# Mutational analysis of a nanobody designed against MYXO_02894

The target is MYXO_02894, a UPF0102 family protein from Myxococcia; the sequence used may represent a single domain. The site considered is an alanine- and arginine-rich helix with its neighbouring loops and strands.

Target sequence: MTIEPQDRRRALGAAGEACAASHLESQGYRVLARNVRAGGVEIDLIVERAGLVVFVEVKTRSGRGFGLAHEAVDARKRARLVRGAAAWLASQSRPARRVRFDVISCERAAGGGFHLQHLEAAFDAGG

Starting nanobody (VHH) sequence: EVQLQESGGGLVQAGGSLRLSCAASGSISSIIAMGWYRQAPGKQREVVAVIANRGFRLYVDSVKGRFTISRDNAKNTVYLQMNSLKPEDTAVYYCNVLLRSESDDEEWGKGTLVTVSS

Here is the predicted structure of the unmutated complex.
Amino acid sequence: MTIEPQDRRRALGAAGEACAASHLESQGYRVLARNVRAGGVEIDLIVERAGLVVFVEVKTRSGRGFGLAHEAVDARKRARLVRGAAAWLASQSRPARRVRFDVISCERAAGGGFHLQHLEAAFDAGG
Amino acid sequence: EVQLQESGGGLVQAGGSLRLSCAASGSISSIIAMGWYRQAPGKQREVVAVIANRGFRLYVDSVKGRFTISRDNAKNTVYLQMNSLKPEDTAVYYCNVLLRSESDDEEWGKGTLVTVSS
């Protein structure tokens, strides 16, 4: 009996997202949602702190990934994230006063755990 | 369905200004975000600016401080004020709307060419 490669990749992604969520909680954010679909886009994490809602893209790798956060968020992905955020906010009864888009890169370390790089305001959506 | 009518493109010298407009008609109550995208020759279409319901705005870094997106809800029109234009801003600019729906429905304008000469 063998575990399908897709199952291993899903497990790695879930571990990376848990790592990112723990990091954000340690920074004082509350997790509002995980792996939500809105506007035809999957949003990895939505967190909030003091009226700021942050939409977070989590990148997880089992190897080296330095610089990946800004390399991986091209203009097309940014547009999709904004679309997903707009859809999610429209479905909520309570309006967000401010929003931000972050990228968190999680690279599995050789000794276990993750090296984490957090790029706040990977692109600006504020007024 | 939503129909989009773009205007305001043209030829301008570097340092100049243009104002793009995109008027939406039809089933406009379903619109949750409006925006401008651009495609330069040989490049992928990229977001320039988006304005959503609830008022948040996004700008790509290369236009921040120079471009302003705004929306007139009474006219269902989104504007892009483009100041301090550079030759690198030369592209076809597309209006886009995101619609509230179960699928990721959106509508695109036909595009308006902006050419910035040095």

All structures and outcomes described here are computational predictions, not measurements. Residues are numbered sequentially along each chain, not by an antibody scheme. Each variant is compared with its parent sequence, the best design up to that point. The starting nanobody has no reliably predicted position on the target.

## 1. Y59T/E106R

Binder Tyr59 in CDR2 becomes a smaller threonine, and Glu106 in CDR3 reverses its charge. Neither original residue has a defined partner. Under this variant, interaction with the target is predicted to be disfavoured. The complex remains uncertain, so contacts cannot explain the decline, and the parent sequence is kept.

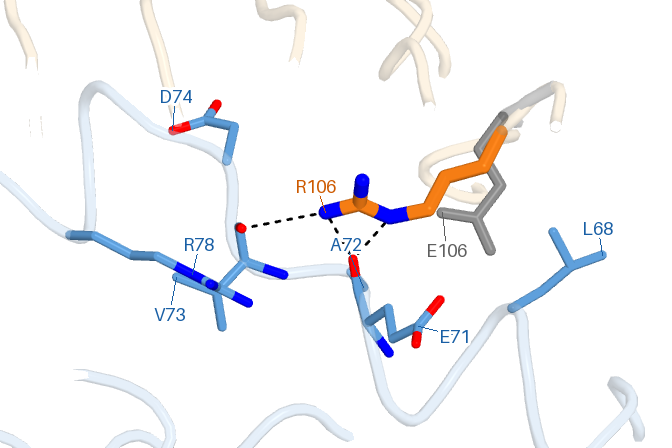
E106R near target Leu68, Glu71, Asp74 and Arg78, with the parent laid onto the variant's pose (old side chain gray, new orange, target residues blue). These views use one predicted model apiece and draw its polar contacts as dashes; a bond that most other predictions lack is treated as absent in the text.

## 2. I32L/L58A

Binder Ile32 in CDR1 becomes its isomer leucine, and Leu58 in CDR2 is shortened to alanine; neither has assignable contacts beforehand. With I32L/L58A, predicted binding goes down. Loss of hydrophobic surface may contribute, but no dependable binding mode supports that inference. Both mutations are dropped.

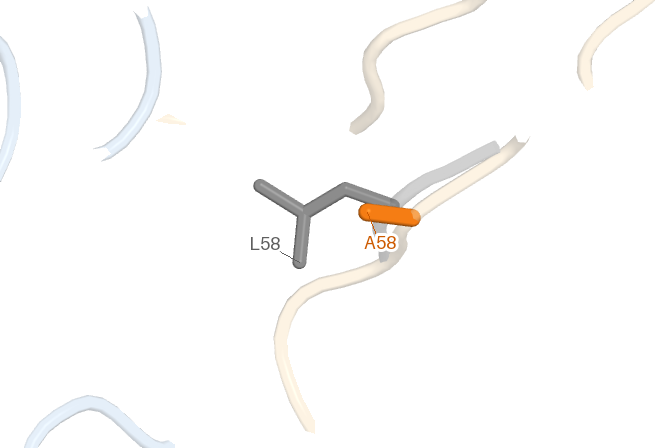
L58A, with the parent laid onto the variant's pose and no target residue near enough to draw.

## 3. I32D/R100E

Acidic residues replace binder Ile32 and CDR3 Arg100, whose partners are likewise unknown. This variant is predicted to bind the target worse. The nanobody gains negative charge but still finds no clear orientation, leaving the cause open. The parent sequence stands.

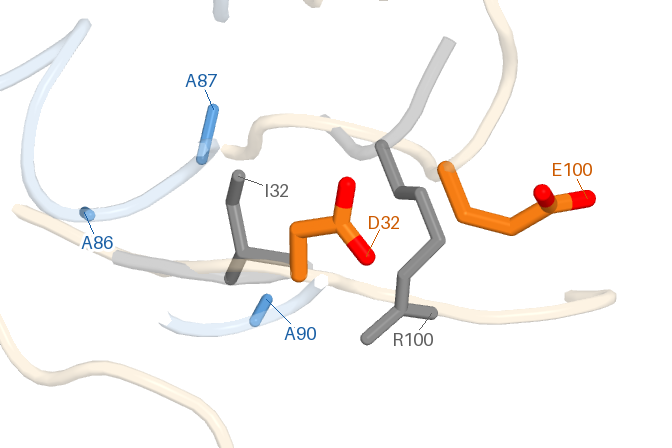
I32D/R100E with target Ala86, Ala87 and Ala90.

## 4. I32F/L58G

Binder Ile32 becomes aromatic and Leu58 loses its side chain, again with no established contacts to start from. If these mutations are made, the parent sequence is expected to remain the better binder. Glycine could loosen CDR2, although the placement is too uncertain to say. Neither mutation is kept.

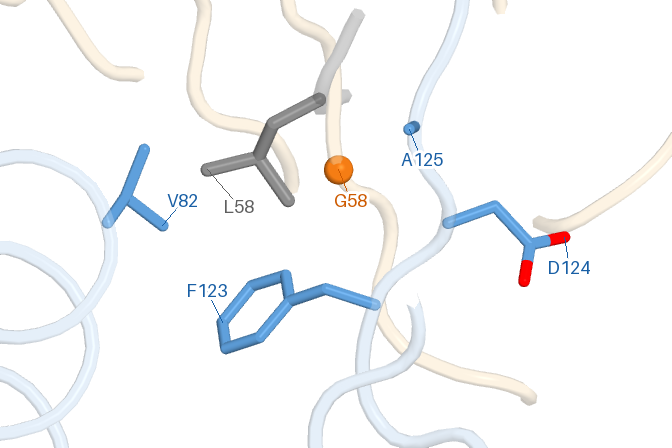
L58G with target Val82, Phe123, Asp124 and Ala125.

## 5. R54N

Binder Arg54 in CDR2, which has no defined partner, becomes a shorter, neutral asparagine. When R54N is modelled, the complex is essentially unaffected. Its geometry stays unresolved, so the result says little about what this position needs within an interface. The parent sequence is retained.

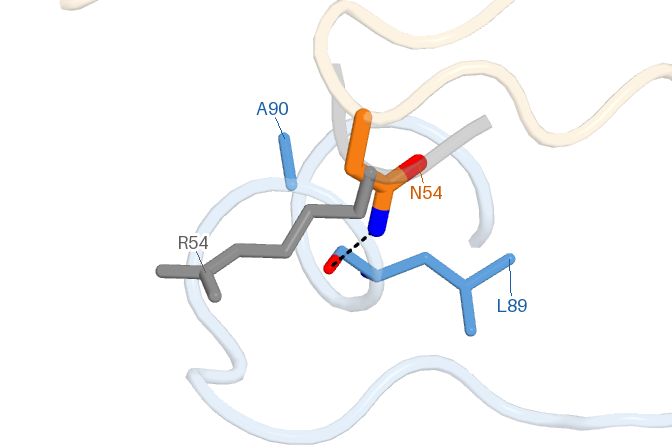
R54N near target Leu89 and Ala90, with the parent laid onto the variant's pose.

## 6. F56S

A small, polar serine replaces binder Phe56 in CDR2, another residue without assignable contacts. Prediction places F56S far above the parent sequence, and the mutation is carried forward.

The nanobody now adopts a well-defined position. Ser56 lies against target Leu89 and hydrogen-bonds to the backbone of target Ala96. The gain belongs to this one mutation: the phenyl ring plausibly obstructs close approach to the loop after the helix, whereas serine fits and offers a polar group to the main chain.

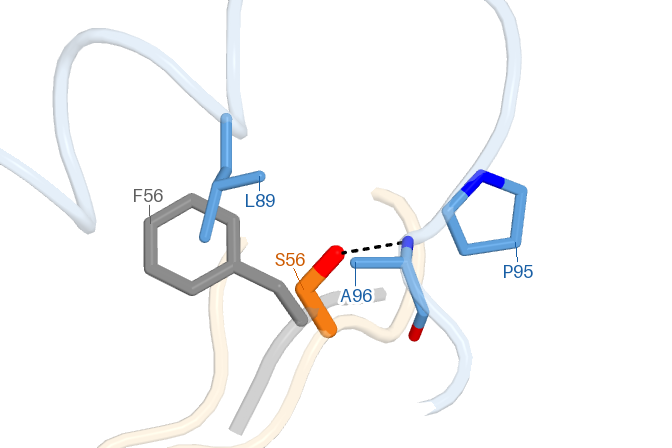
F56S near target Leu89, Pro95 and Ala96, with the parent laid onto the variant's pose.

## 7. I32A/L58W

Binder Ile32, which rests on target Ala87, shrinks to alanine. Binder Leu58, seated on a hydrophobic patch of target Val82, Leu89, Val99 and Phe101, grows to tryptophan. Under this variant, the predicted interaction is strongly disfavoured.

The defined binding mode disappears. The indole may be too large for the patch, but trimming position 32 could also weaken the hold on the helix. Both mutations are discarded.

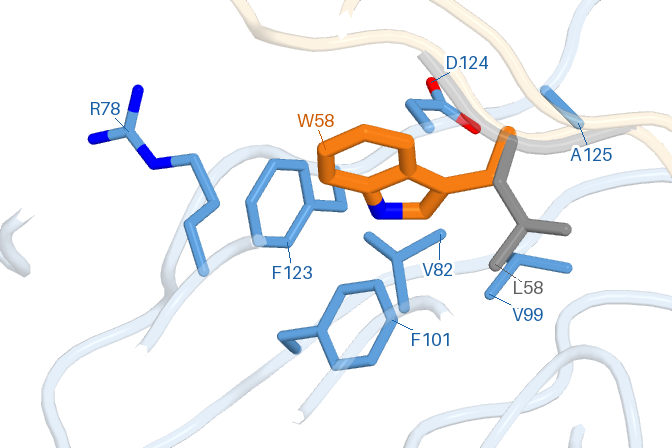
L58W near target Val82, Val99, Phe101 and Phe123, with the variant laid onto the parent's pose.

## 8. L58F/L98D

Phenylalanine replaces binder Leu58 on the same patch, and aspartate replaces CDR3 Leu98, which contacts target Arg83 and Ala87. With this pair, predicted binding falls sharply.

The nanobody can no longer be placed reliably. A rigid ring may fit poorly at position 58, and burying a carboxylate at 98 may be costly even near an arginine. The effects cannot be separated, and neither mutation is kept.

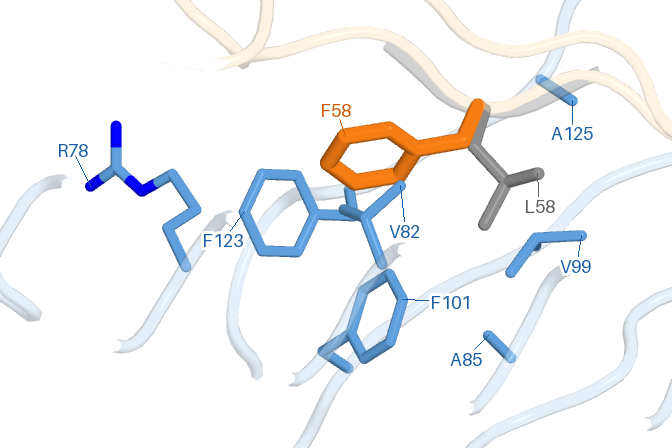
L58F near target Val82, Ala85, Val99 and Phe101, with the variant laid onto the parent's pose.

## 9. N53K/L58I

Binder Asn53 in CDR2, which only grazes target Ala90, becomes lysine. Binder Leu58, on target Val82, Leu89, Val99 and Phe101, becomes isoleucine. This variant is predicted to bind far better, and both mutations join F56S in the parent sequence.

Ile58 keeps those partners and adds target Ala85 and Ala86. Lys53 packs against target Ala90, whose backbone also gains a hydrogen bond from binder Arg54. Branching nearer the main chain may suit the patch, while lysine's methylenes can cover an alanine. Either mutation or both could account for the gain.

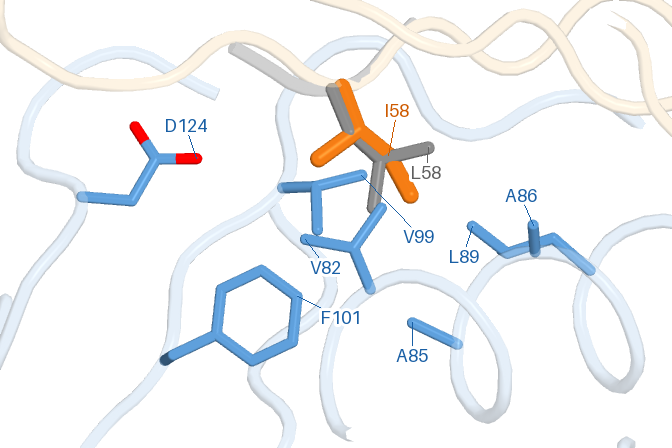
L58I with target Val82, Ala85, Ala86, Leu89, Val99 and Phe101.

## 10. I32V/D104Y

Valine replaces binder Ile32, next to target Ala87. Tyrosine replaces CDR3 Asp104, which contacts target Gly39 and hydrogen-bonds to the Gly40 backbone. If both mutations are made, the parent sequence is expected to be roughly matched as a binder.

Val32 only brushes target Ala90. Tyr104 gives up the hydrogen bond but covers target Gly39 and Ala87, so new packing may offset the losses. The parent sequence is unchanged.

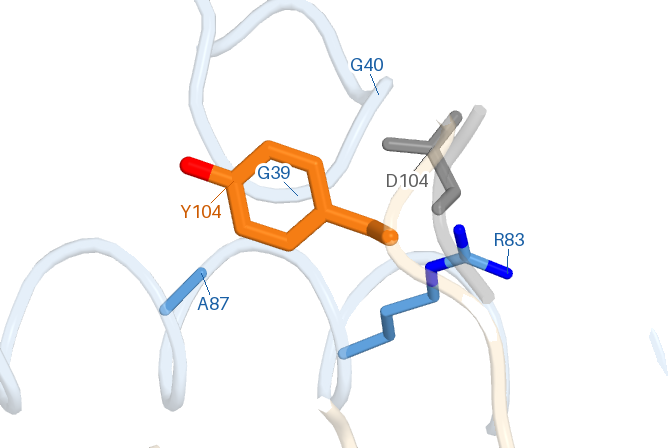
D104Y with target Gly39, Gly40, Arg83 and Ala87.

## 11. G55P/Y59F

Binder Gly55 becomes proline and Tyr59 loses its hydroxyl. The original residues make marginal contact with target Pro95 and Asp124, respectively. When this pair is modelled, the complex is greatly destabilized, and the variant is set aside.

Pro55 still skims target Pro95, and Phe59 has no persistent partner. Elsewhere, binder Ala52 leaves target Ala86, and binder Arg54 loses its hydrogen bond to target Ala90. Proline's restricted backbone may reshape CDR2, though a role for the missing hydroxyl is not excluded.

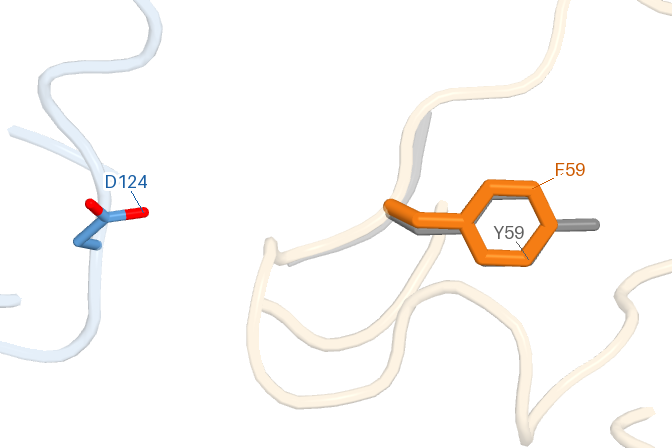
Y59F with target Asp124.

## 12. R57L/D104L

Leucines replace binder Arg57, in slight contact with target Val99, and Asp104, which engages target Gly39 and Gly40. Prediction places this variant below the parent sequence, which is retained.

Leu57 remains peripheral. Leu104 spreads over target Ala38, Gly39, Arg83 and Ala87 but lacks the hydrogen bond. Meanwhile, binder Val47, Ala52 and Ile58 lose contact with target Arg78, Ala86 and Ala85, respectively. Extra packing at the edge seems to come with a poorer fit along the helix.

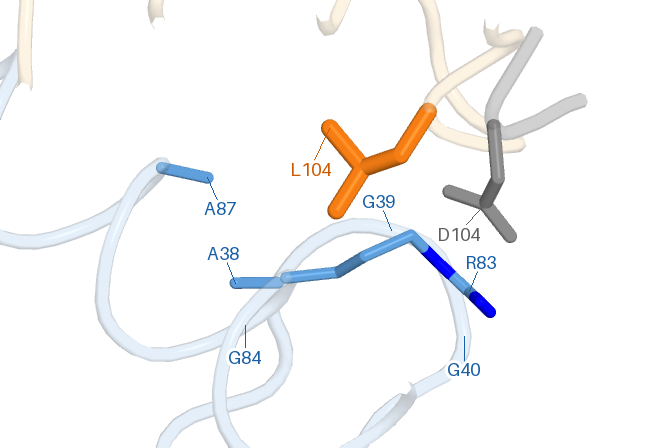
D104L with target Ala38, Gly39, Gly40, Arg83 and Ala87.

## 13. S56H/I58L

Histidine replaces binder Ser56, which engages target Leu89 and Ala96, and binder Ile58 on the hydrophobic patch reverts to leucine. Under this variant, interaction is predicted to be heavily disfavoured, and neither mutation is adopted.

His56 keeps serine's interactions and adds packing on target Pro95 and Ala96, while binder Asp104 gains packing on target Gly40. However, Leu58 reaches only target Val82 and Val99. Binder Ala52 parts from target Leu89 and Ala90, and Arg54 loses its bond to the latter. Either mutation could be displacing CDR2 from the helix.

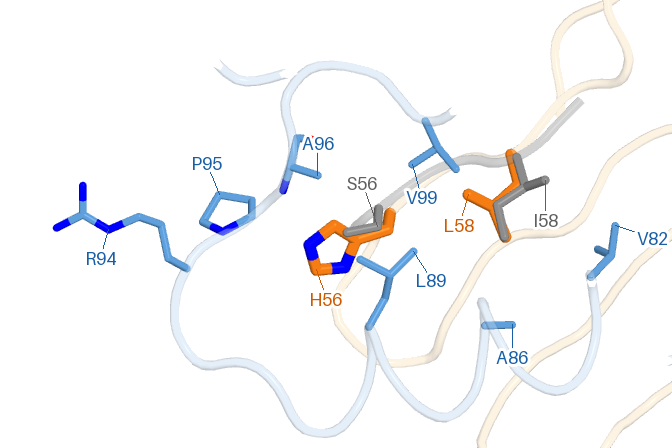
S56H/I58L with target Val82, Leu89, Pro95, Ala96 and Val99.

## 14. S56N

Binder Ser56, against target Leu89 and bonded to the Ala96 backbone, alone becomes asparagine. With S56N, predicted binding drops steeply, so serine stays.

Asn56 preserves both interactions, and binder Ile32 gains contact with target Ala90. Yet binder Ala52 again separates from target Leu89 and Ala90, and Arg54 again loses its bond to that alanine. Even modest extra bulk at position 56 appears to prop neighbouring residues away from the helix.

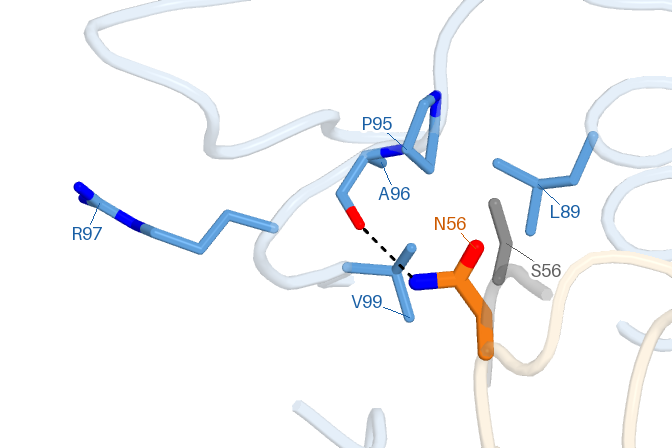
S56N with target Leu89, Pro95, Ala96, Arg97 and Val99.

## 15. R54L/I58L

Leucines replace binder Arg54, which hydrogen-bonds to the backbone of target Ala90 and Gln92, and Ile58, which spans the hydrophobic patch. This variant is expected to bind far worse and is not carried forward.

Leu54 touches target Ser93, but its side chain cannot donate hydrogen bonds. Leu58 retains only target Val82, Val99 and Phe101, and binder Ala52 loses target Ala86, Leu89 and Ala90. Both lost polar anchoring and looser packing may contribute.

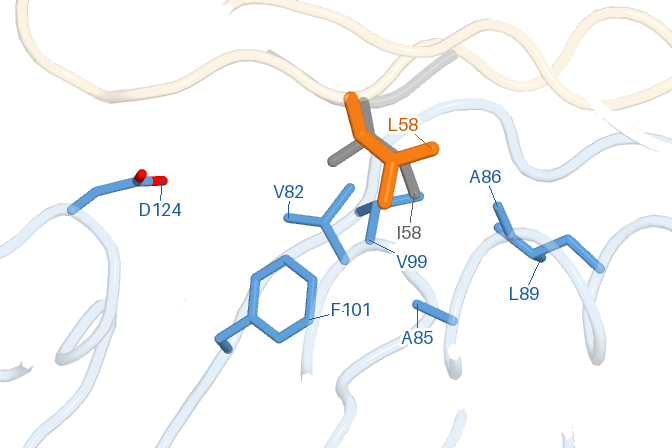
I58L with target Val82, Ala85, Ala86, Leu89, Val99 and Phe101.

## 16. S56A/I58V

Binder Ser56, the partner of target Leu89 and Ala96, loses its hydroxyl, and Ile58 on the patch is shortened by one carbon. If these mutations are made, the parent sequence is predicted to be much the better binder, and it is kept.

No dependable binding mode remains. Smaller is apparently not sufficient: alanine has no side-chain hydrogen-bond donor and valine may underfill the patch, although neither effect is isolated.

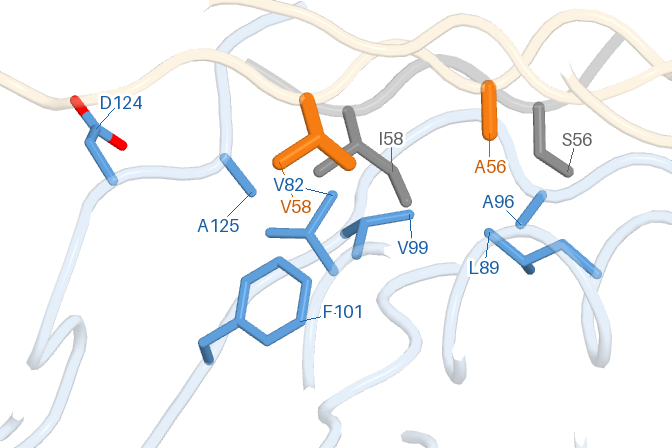
S56A/I58V with target Val82, Leu89, Ala96, Val99 and Phe101.

## 17. A33V/R54N

Binder Ala33 in CDR1, which scarcely reaches target Ala86, becomes valine. Binder Arg54, bonded to the backbone of target Ala90 and Gln92, becomes asparagine. When this pair is modelled, the complex is stabilized, and both mutations are adopted.

Val33 packs against target Ala86. Asn54 hydrogen-bonds to the backbone of target Leu89, Gln92 and Arg94 and contacts Ala90 and Pro95. Binder Ile58 exchanges target Leu89 for Gly126, while binder Tyr59 and Asp61 form main-chain hydrogen bonds with target Gly126 and Asp124, respectively.

Valine plausibly fills a gap while the short amide caps the helix end. R54N alone is neutral in variant 5, so any benefit from it probably depends on Val33 or the earlier mutations.

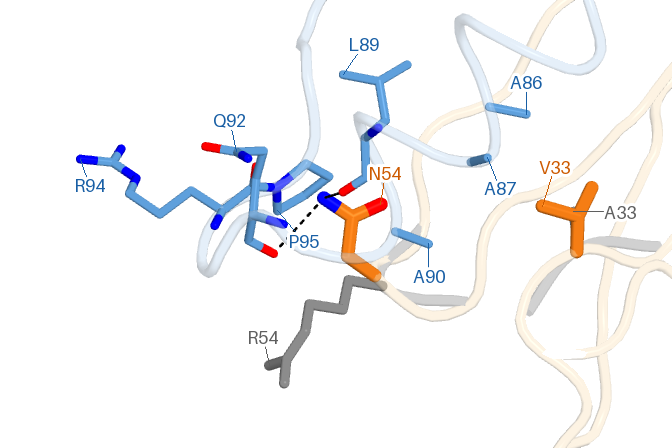
A33V/R54N with target Ala86, Leu89, Ala90, Gln92, Arg94 and Pro95.

## Resulting design and target preferences

The best design is variant 17, which carries A33V/N53K/R54N/F56S/L58I relative to the start. It is predicted to bind far better than the starting nanobody, through a confidently modelled interface.

Final sequence: EVQLQESGGGLVQAGGSLRLSCAASGSISSIIVMGWYRQAPGKQREVVAVIAKNGSRIYVDSVKGRFTISRDNAKNTVYLQMNSLKPEDTAVYYCNVLLRSESDDEEWGKGTLVTVSS

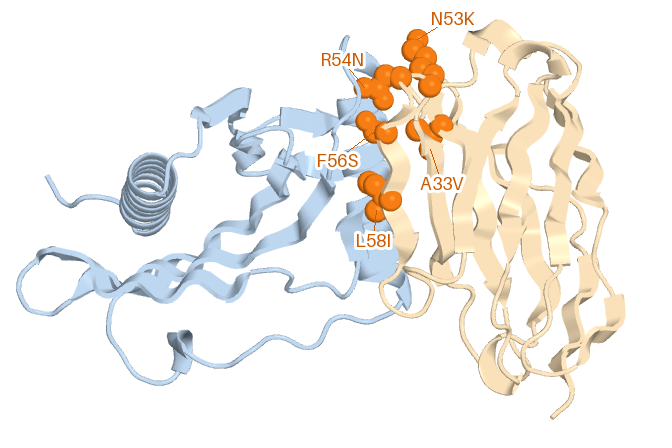
The whole final complex, with the target pale blue, the binder pale orange and side chains that differ from the start as orange spheres.

The predictions favour compact aliphatic side chains along the target helix. Binder Ile58 bridges target Val82, Ala85 and Ala86 to the strand residues Val99 and Phe101. Every variant with a smaller or aromatic residue there, or a return to leucine, fares worse, although each carries a second mutation. Binder Ile32, Val33, Val47, Val50, Ala52, Val60 and Leu98 extend this nonpolar face.

Where the helix ends, the models favour short polar residues that bond to the target backbone: asparagine at binder position 54 and, with the most direct support, serine at 56. Around the rim, binder Tyr59 and Asp61 pair with the target's C-terminal backbone, Asp104 bonds to target Gly40, and Glu106 forms a salt bridge with target Arg83.

The predictions argue against extra bulk at binder position 56 and, from paired mutations only, against leucine at 54, proline at 55 and aspartate at 98. Above all, they favour keeping CDR2 seated against the helix over gaining local contacts that displace it.